# Side-chain swaps in a minibinder for a tripartite tricarboxylate transporter family receptor

The target, a Burkholderiales receptor of this family (possibly one domain of it): MLYQKVRYDVFRDFAPVGLMARFPLIVAAHPGSGIRTIQQFVAAARKPDAKLNYASAGVGTPHHLAMELMVHSTGIKVPHVPYRGDAPALQDVAGGQVPVAVLAPVASLPFIQAGKLLPLAVTSDRRLPQLPDVPTFKELGYATSAVYAWQGLVVPKATPAAVVAYLSNQVQQALRAPAVQQKLSDLAMEPIPSGPADMEAHIRSEKALWEPLIKARGIRAD

The starting 87-residue binder: MRVKATDEDGDVLEVEIDEDNVLSFKLNGEEINPVGFVVKVGDSSLYIIMFTDKDGNPQILVLESPEGEFSEETARELLRELKRLRS

Structure prediction before any mutation:
């Protein structure tokens, strides 16, 4: 159980303000790996002597969970190599130390555009405009659900409700500002202005999605 | 408005706040990727700054400034925190 007791009890000590931004994940291969499509990755993983693995930004990250959802749905077996974040994972897949990594777009798109990584799939509901020829897991039937990494804001639980409501409204308005949207777009992030109730509902939905997968896959944070 | 801060290492952070309360940043003269905005709460201002740390992990930094003014002292505190989280 990854962070189960602490993460699912966050609202004991904190009050939600709202979600702020999200981004999908990109599965990318080292060009010399021999893997040029996600279907080739799946086929290679099904071979009995397969020595395939994938890198992510760490155990329990959206990177890890998105890939485990695909691995579980397709029935393949591919060992996970966790890193401390996107930067070291990117360094190793670009250098060929691992054949495939799951990465945020801000980390991976420059390398893909330079031809240093091959994009295989994205975890979003729809294809990325930057990668119009790269399929989603969902459209190929490799996953039942889209996966996004997301960020949100919380405040101490003792914060007066009127202050929380005011802060939430101000953050939402800021996220709708064109300058903020442009800067988030430059980071390949989507603003998701939302209130406290929307944040609570989102966290419940995420918990319902991931808890069965975490148990089925035996995912554990050390 | 623009505020500059220089630390003891000689690093210079320039913070610009536009008419929409959106923050932009230059470190040693070069634009950097943090994005931020200001929220006024009572007499205080909250500076909410989204960035990626040294490992490429997304982070949010929240700084509070009494009296609602973005000062050189606030910019220096921000410079210290950004260097700590990005180093």
């Amino acid at each position: 159980m990854l962070y189960q007791k602490v993460r699912y009890d966050v609202f004991r000590d904190f009050a939600p303000v709202g979600l702020m931004a999200r981004f999908p994940l990109i599965v990318a291969a080292h060009p010399g790996s021999g893997i040029r499509t996600i279907q080739q990755f799946v086929a290679a993983a099904r071979k009995p002597d397969a020595k395939l693995n994938y890198a992510s930004a760490g155990v329990g990250t959206p990177h890890h969970l998105a890939m485990e959802l695909m691995v579980h749905s397709t029935g393949i077996k591919v060992p996970h190599v966790p890193y401390r974040g996107d930067a070291p994972a990117l360094q190793d897949v670009a250098g060929g130390q691992v054949p495939v990594a799951v990465l945020a777009p801000v980390a991976s798109l420059p390398f893909i555009q330079a031809g240093k990584l091959l994009p295989l799939a994205v975890t979003s509901d729809r294809r990325l405009p930057q990668l119009p020829d790269v399929p989603t897991f969902k459209e190929l039937g490799y996953a039942t659900s889209a996966v996004y990494a997301w960020q949100g804001l919380v405040v101490p639980k003792a914060t007066p409700a009127a202050v929380v409501a005011y802060l939430s409204n101000q953050v939402q308005q800021a996220l709708r500002a064109p300058a903020v949207q442009q800067k988030l777009s430059d980071l390949a992030m989507e603003p998701i202005p939302s209130g406290p109730a929307d944040m609570e509902a989102h966290i419940r939905s995420e918990k319902a999605l991931w808890e069965p997968l975490i148990k089925a896959r035996g995912i554990r944070a050390d | 408005m623009r505020v500059k801060a220089t630390d003891e290492d000689g690093d210079v952070l320039e913070v610009e706040i536009d008419e929409d309360n959106v923050l932009s940043f230059k470190l040693n003269g070069e634009e950097i990727n943090p994005v931020g905005f200001v929220v006024k709460v009572g007499d205080s201002s909250l500076y909410i700054i989204m960035f990626t740390d040294k490992d490429g992990n997304p982070q949010i930094l929240v700084l509070e400034s009494p009296e609602g003014e973005f000062s050189e002292e606030t910019a220096r505190e921000l410079l210290r925190e950004l260097k700590r989280l990005r180093s």

The binder laid its strands against target helices bearing Tyr166, Leu167, Gln170, Lys183, Leu184 and Leu187, and target strands bearing Met20 and Gln151. One binder loop reached the target's Arg84, Asp86 and Ala87.

All structures and outcomes here were computed, not measured in an assay. Each mutant was built on and compared with the template, meaning the best design so far. Swapped residues are always the binder's.

## Methionine 50 to glutamine

Met50, in strand 5, rested against target Met20 and Leu184. What this swap did to predicted binding was reduce it sharply. No reliable complex emerged, probably because a polar amide suited those greasy neighbors poorly.

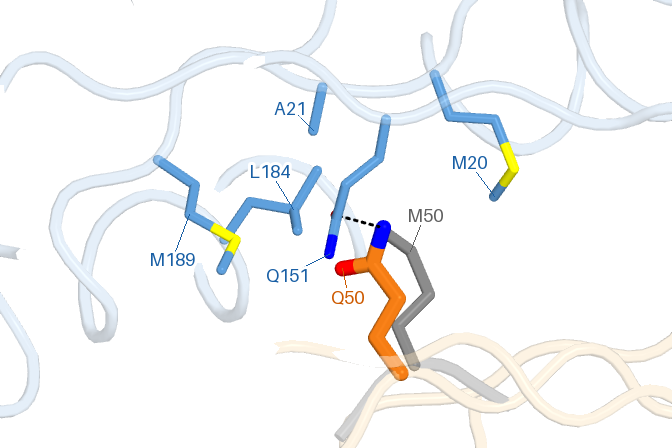
Methionine 50 to glutamine, with the old side chain gray, the new one orange, and target residues including Met20 and Leu184 blue. Only one of the repeated predictions is pictured each time, with dashes for its possible hydrogen bonds; the text counts only contacts that most of the models share.

## Aspartate 18 to alanine

Asp18, in strand 2, only grazed target Ala179. I'd call this swap neutral for predicted binding. Ala18 made no lasting contact, suggesting that the carboxylate had contributed little.

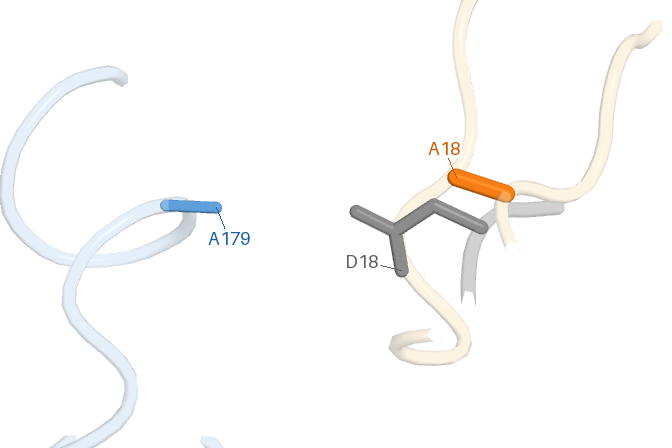
Aspartate 18 to alanine, beside target Ala179.

## Valine 39 to phenylalanine

Val39, in strand 4, sat against target Leu167 and Gln170. Carrying phenylalanine, the binder was severely impaired in modelled binding. It had no convincing placement, perhaps because the ring was too large to fit against that helix.

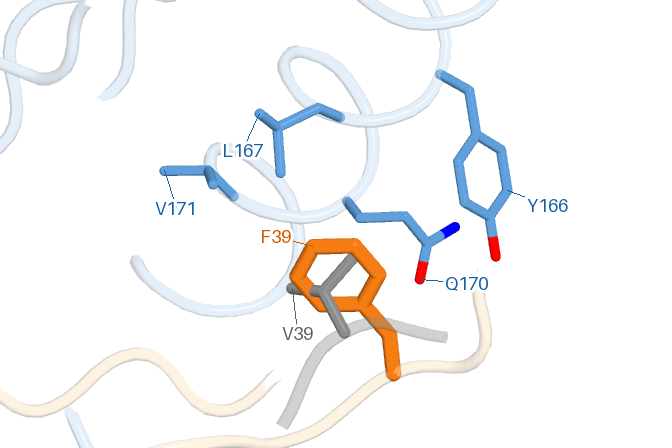
Valine 39 to phenylalanine, near target Tyr166, Leu167, Gln170 and Val171.

## Proline 34 to serine

Pro34, in a loop, had no steady contact with the target. Relative to the template, serine seemed to favor complex formation in the prediction, and this mutant became the template. Ser34 merely brushed target Lys183 and Leu187, so the benefit may have come from freeing the backbone of proline's ring.

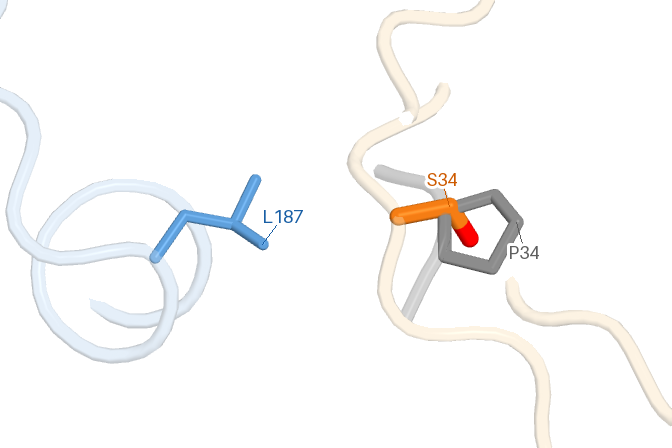
Proline 34 to serine, beside target Leu187.

## Aspartate 55 to glutamate, proline 58 to glutamine

The loop residue Asp55 formed a salt bridge with target Arg84 and backbone hydrogen bonds with Asp86 and Ala87. Pro58, in strand 6, lightly touched target Gln151 and Met189. This form was predicted to grip about as tightly as the template, which stayed. Glu55 preserved aspartate's interactions, while Gln58 met target Phe23 and made a backbone hydrogen bond with Gln151. Either acid apparently suited the arginine.

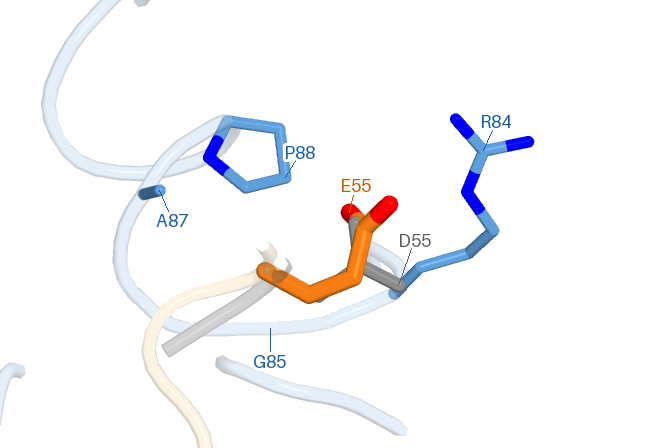
Aspartate 55 to glutamate, with target Arg84, Gly85, Ala87 and Pro88.

## Serine 34 to alanine, glycine 68 to aspartate

Ser34 skimmed target Lys183 and Leu187, while Gly68, in a loop, had no regular partner. The pair did essentially nothing to predicted binding and was not kept. Ala34 still brushed Leu187, and Asp68 found no partner, so serine's hydroxyl was probably dispensable.

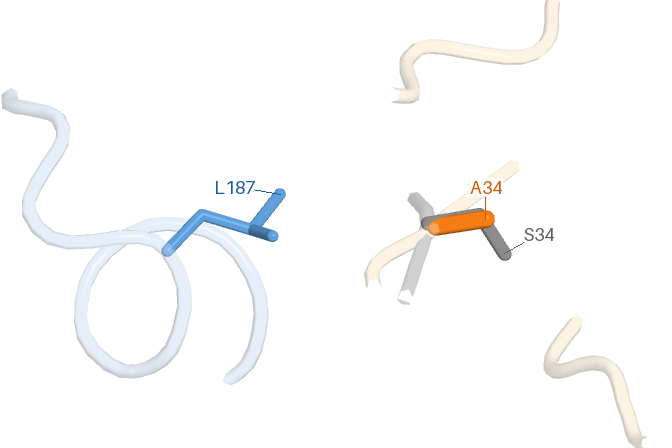
Serine 34 to alanine, beside target Leu187.

## Valine 35 to phenylalanine, valine 39 to threonine

In strand 4, Val35 lay against target Lys183, Leu184 and Leu187, and Val39 against Leu167 and Gln170. I'd call this pair a loser for predicted binding. Phe35 additionally reached target Val180, and Thr39 hydrogen-bonded to Gln170 but left Leu167. Crowding at 35 or polarity at 39 could have outweighed the new contacts.

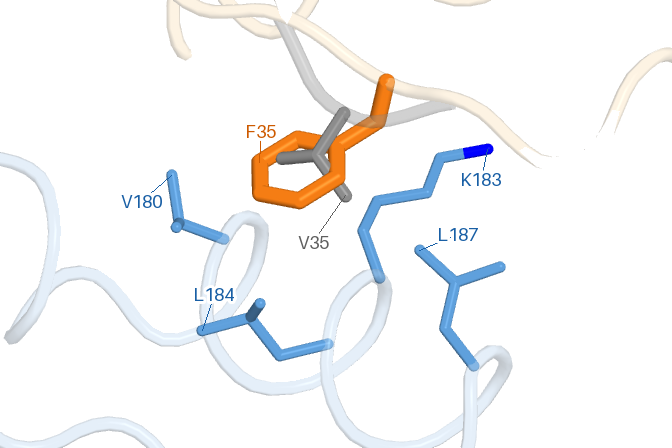
Valine 35 to phenylalanine, with target Val180, Lys183, Leu184 and Leu187.

## Serine 34 to aspartate, leucine 46 to glutamate

Ser34 lightly contacted target Lys183 and Leu187, and Leu46, in strand 5, grazed Leu167. Carrying both acids, the binder was greatly impaired in computed binding. No dependable complex formed. Placing charge beside either target leucine may have been costly, but neither swap was tested alone.

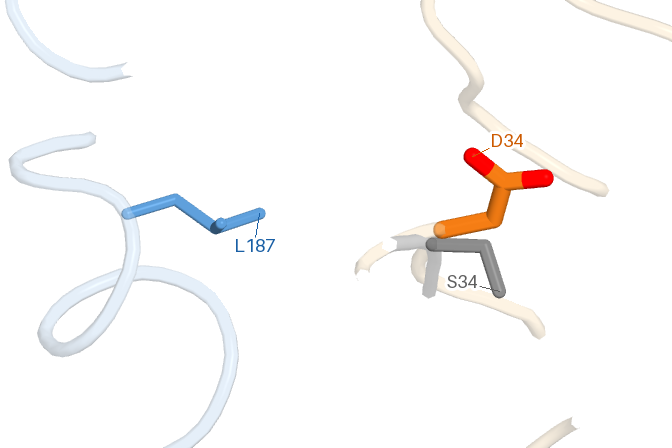
Serine 34 to aspartate, beside target Leu187.

## Methionine 50 to phenylalanine, glutamine 59 to alanine

Met50 nestled among target Met20, Gln151 and Leu184, while Gln59, in strand 6, skimmed Gln151. Relative to the template, the pair seemed to disfavor the modelled complex. Phe50 kept Met20 and Leu184 and added Ala21 and Met189, but left Gln151, which Ala59 still skimmed. The binder's Phe37 lost target Met20, so the rigid ring may have disturbed nearby packing.

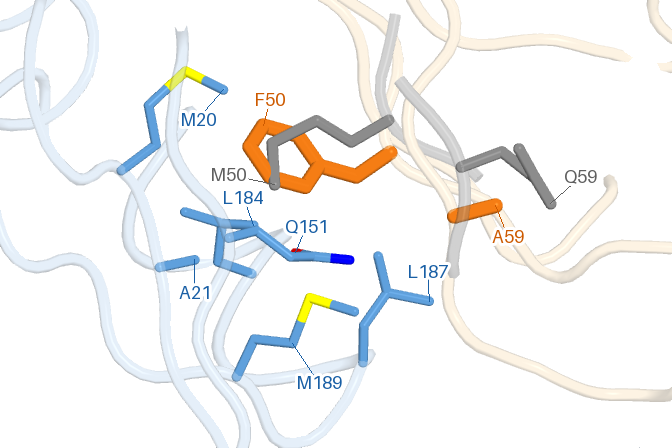
Methionine 50 to phenylalanine and glutamine 59 to alanine, with target residues including Met20, Gln151 and Leu184.

## Isoleucine 48 to leucine

Ile48, in strand 5, leaned on target Met20. The leucine form was predicted to grip less tightly. Leu48 kept Met20 and added target Leu153, so its contacts did not explain the loss. Isoleucine's beta-branching, which generally suits strands, may have mattered.

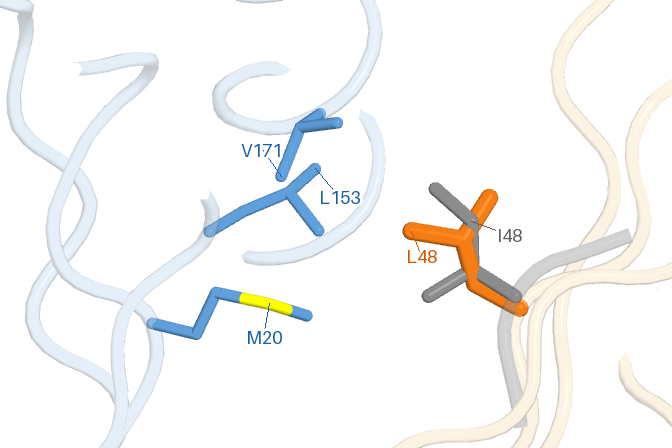
Isoleucine 48 to leucine, with target Met20, Leu153 and Val171.

## Serine 34 to alanine, isoleucine 60 to phenylalanine

Ser34 brushed target Lys183 and Leu187, and Ile60, in strand 6, pressed against Gln151. The effect on predicted binding was to reduce it. Ala34 grazed Leu187, while Phe60 moved to target Met20 and Leu153, and the binder's Phe37 lost Met20. Since Ala34 had appeared in a neutral mutant, I suspect the ring's bulk.

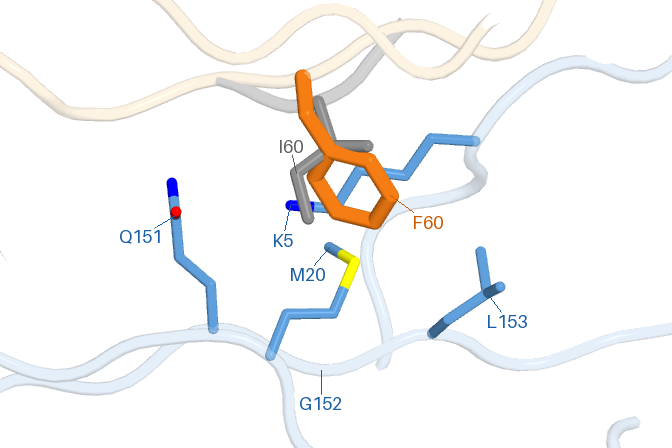
Isoleucine 60 to phenylalanine, with target residues including Met20, Gln151 and Leu153.

## Lysine 40 to arginine, aspartate 55 to threonine

Lys40, in strand 4, made a backbone hydrogen bond with target Tyr166. Asp55 engaged target Arg84, Asp86 and Ala87. I'd call this mutant a loser for modelled binding. Arg40 kept its bond, but Thr55 held only the backbone bond to Asp86, and the binder's Asn57 lost its bond to Arg84's backbone. Removing the acid was the likelier cause, since glutamate had been tolerated.

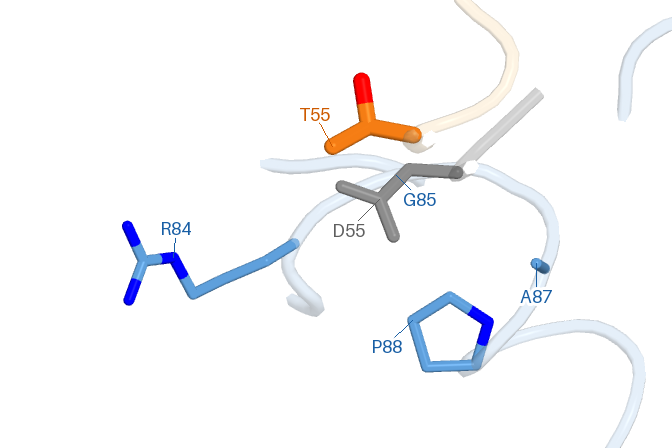
Aspartate 55 to threonine, with target Arg84, Gly85, Ala87 and Pro88.

## Methionine 50 to tyrosine

Met50 contacted target Met20, Gln151 and Leu184. Carrying tyrosine, the binder was impaired in predicted binding. Tyr50 left all of them for target Leu187 and Met189, suggesting that the ring could not settle where the flexible methionine had.

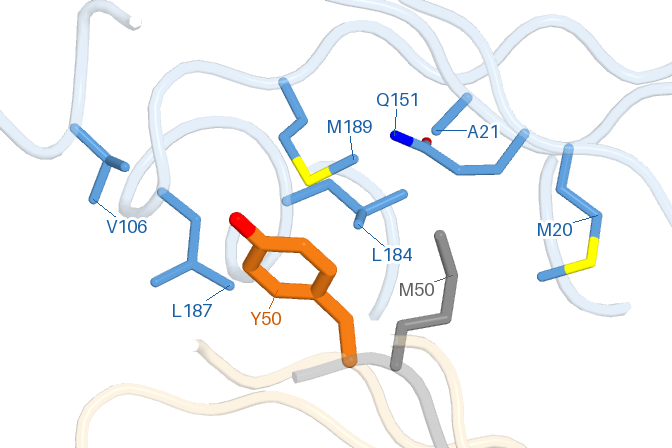
Methionine 50 to tyrosine, with target residues including Met20, Leu184, Leu187 and Met189.

## Methionine 50 to threonine, isoleucine 60 to threonine

Met50 and Ile60 both met target Gln151, with Met50 also reaching Met20 and Leu184. Relative to the template, the pair seemed to strongly disfavor the computed complex. Thr50 only grazed Gln151, Leu187 and Met189, and Thr60 hydrogen-bonded to Gln151. That bond probably could not repay the lost hydrophobic packing.

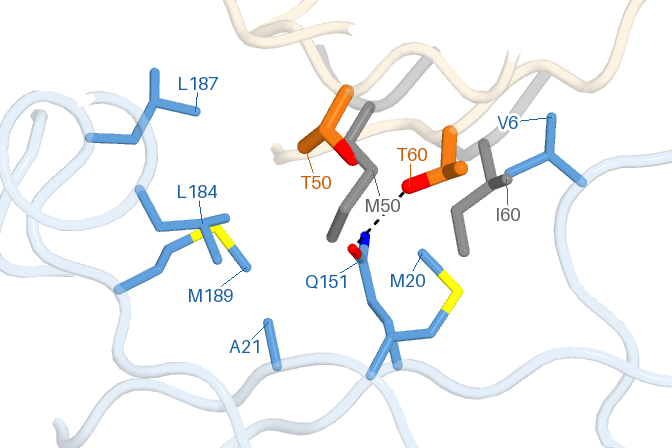
Methionine 50 and isoleucine 60 to threonine, with target residues including Met20, Gln151 and Leu184.

## Isoleucine 49 to valine, phenylalanine 51 to leucine

Neither strand 5 residue had a persistent target contact. This form was predicted to grip more tightly and became the template. Val49 and Leu51 made no steady contact either, so the interface offered no explanation. The smaller side chains might have helped the binder's own packing around Met50.

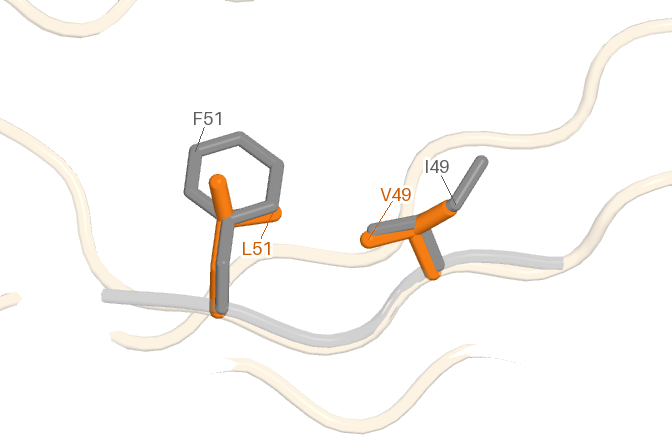
Isoleucine 49 to valine and phenylalanine 51 to leucine, with no target residue close enough to draw.

## Lysine 40 to glutamine, isoleucine 48 to leucine

Lys40 had its backbone hydrogen bond with target Tyr166, and Ile48 now just skimmed target Met20, Leu153 and Val171. What these swaps did to predicted binding was reduce it. Gln40 lost the bond and only brushed Tyr166 and Gln170, while Leu48 sat against Met20. Leucine had already fared worse alone, so the lost bond was not necessarily responsible.

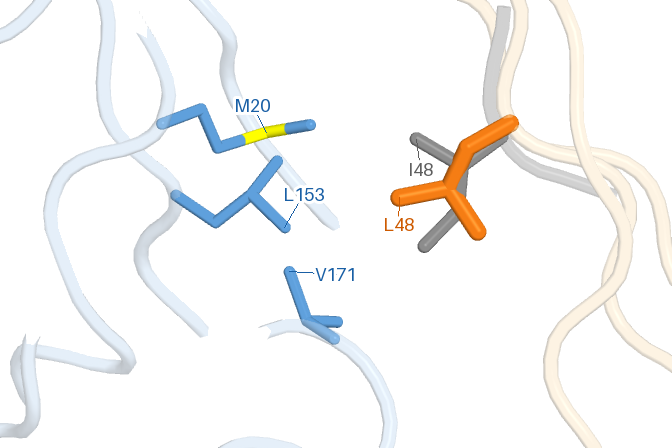
Isoleucine 48 to leucine, near target Met20, Leu153 and Val171.

## Isoleucine 60 to histidine

Ile60 rested against target Gln151. I'd call histidine a heavy loser for predicted binding. The binder had no trustworthy placement. Together with the phenylalanine and threonine mutants, this suggested that neither rings nor polar groups suited the spot.

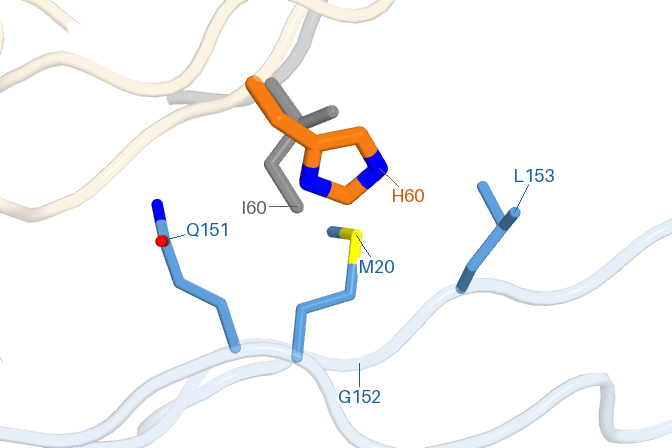
Isoleucine 60 to histidine, with target Met20, Gln151, Gly152 and Leu153.

## Leucine 23 to valine, valine 35 to alanine

Leu23, in strand 3, grazed target Lys183, and Val35 lay against Lys183, Leu184 and Leu187. Carrying both swaps, the binder was improved in predicted binding and became the template. Val23 had no steady contact, while Ala35 kept Lys183 and Leu184. The binder's Glu31 gained a salt bridge to Lys183, and its Asn33 a hydrogen bond to the backbone of target Asp186. Less bulk may have let that loop approach the helix, though neither swap can be credited alone.

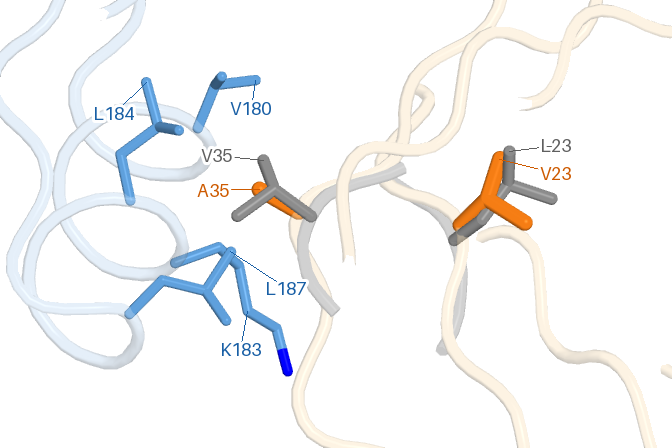
Valine 35 to alanine and leucine 23 to valine, with target Val180, Lys183, Leu184 and Leu187.

## The resulting design and what this target wants

The best design overall: MRVKATDEDGDVLEVEIDEDNVVSFKLNGEEINSAGFVVKVGDSSLYIVMLTDKDGNPQILVLESPEGEFSEETARELLRELKRLRS

It carried Val23, Ser34, Ala35, Val49 and Leu51. Its predicted binding was far better than the starting binder's, with a confidently modelled interface.

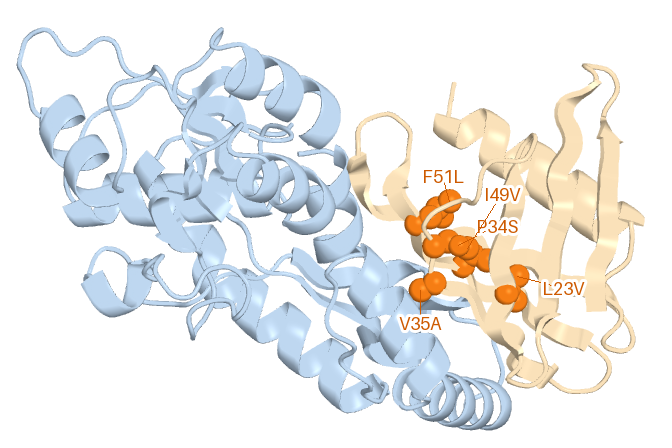
The whole final complex, with the target pale blue, the binder pale orange, and side chains that differ from the start as orange spheres.

The predictions favored a closely fitted hydrophobic center around target Met20, Gln151 and Leu184, supplied by the binder's flexible Met50 and branched Ile48 and Ile60. Binder Phe37 also covered target Met20, Val171, Ala174 and Val180, though it was never varied.

Along the target helices, they favored modest nonpolar side chains: alanine at binder position 35, valine at 39 and leucine at 46. The loop at 34 did well with a small, uncharged residue in place of proline. At the edges, the favored designs had an acid at 55 near target Arg84 and a backbone hydrogen bond from 40 to target Tyr166, and the best added Glu31's salt bridge to target Lys183.

The predictions argued against rings or polar groups at 39, 50 and 60, leucine at 48, and acids at 34 and 46 together. Extra contacts often failed to help, whereas every retained swap made a side chain smaller or freed the backbone, mostly beside or behind the main contacts.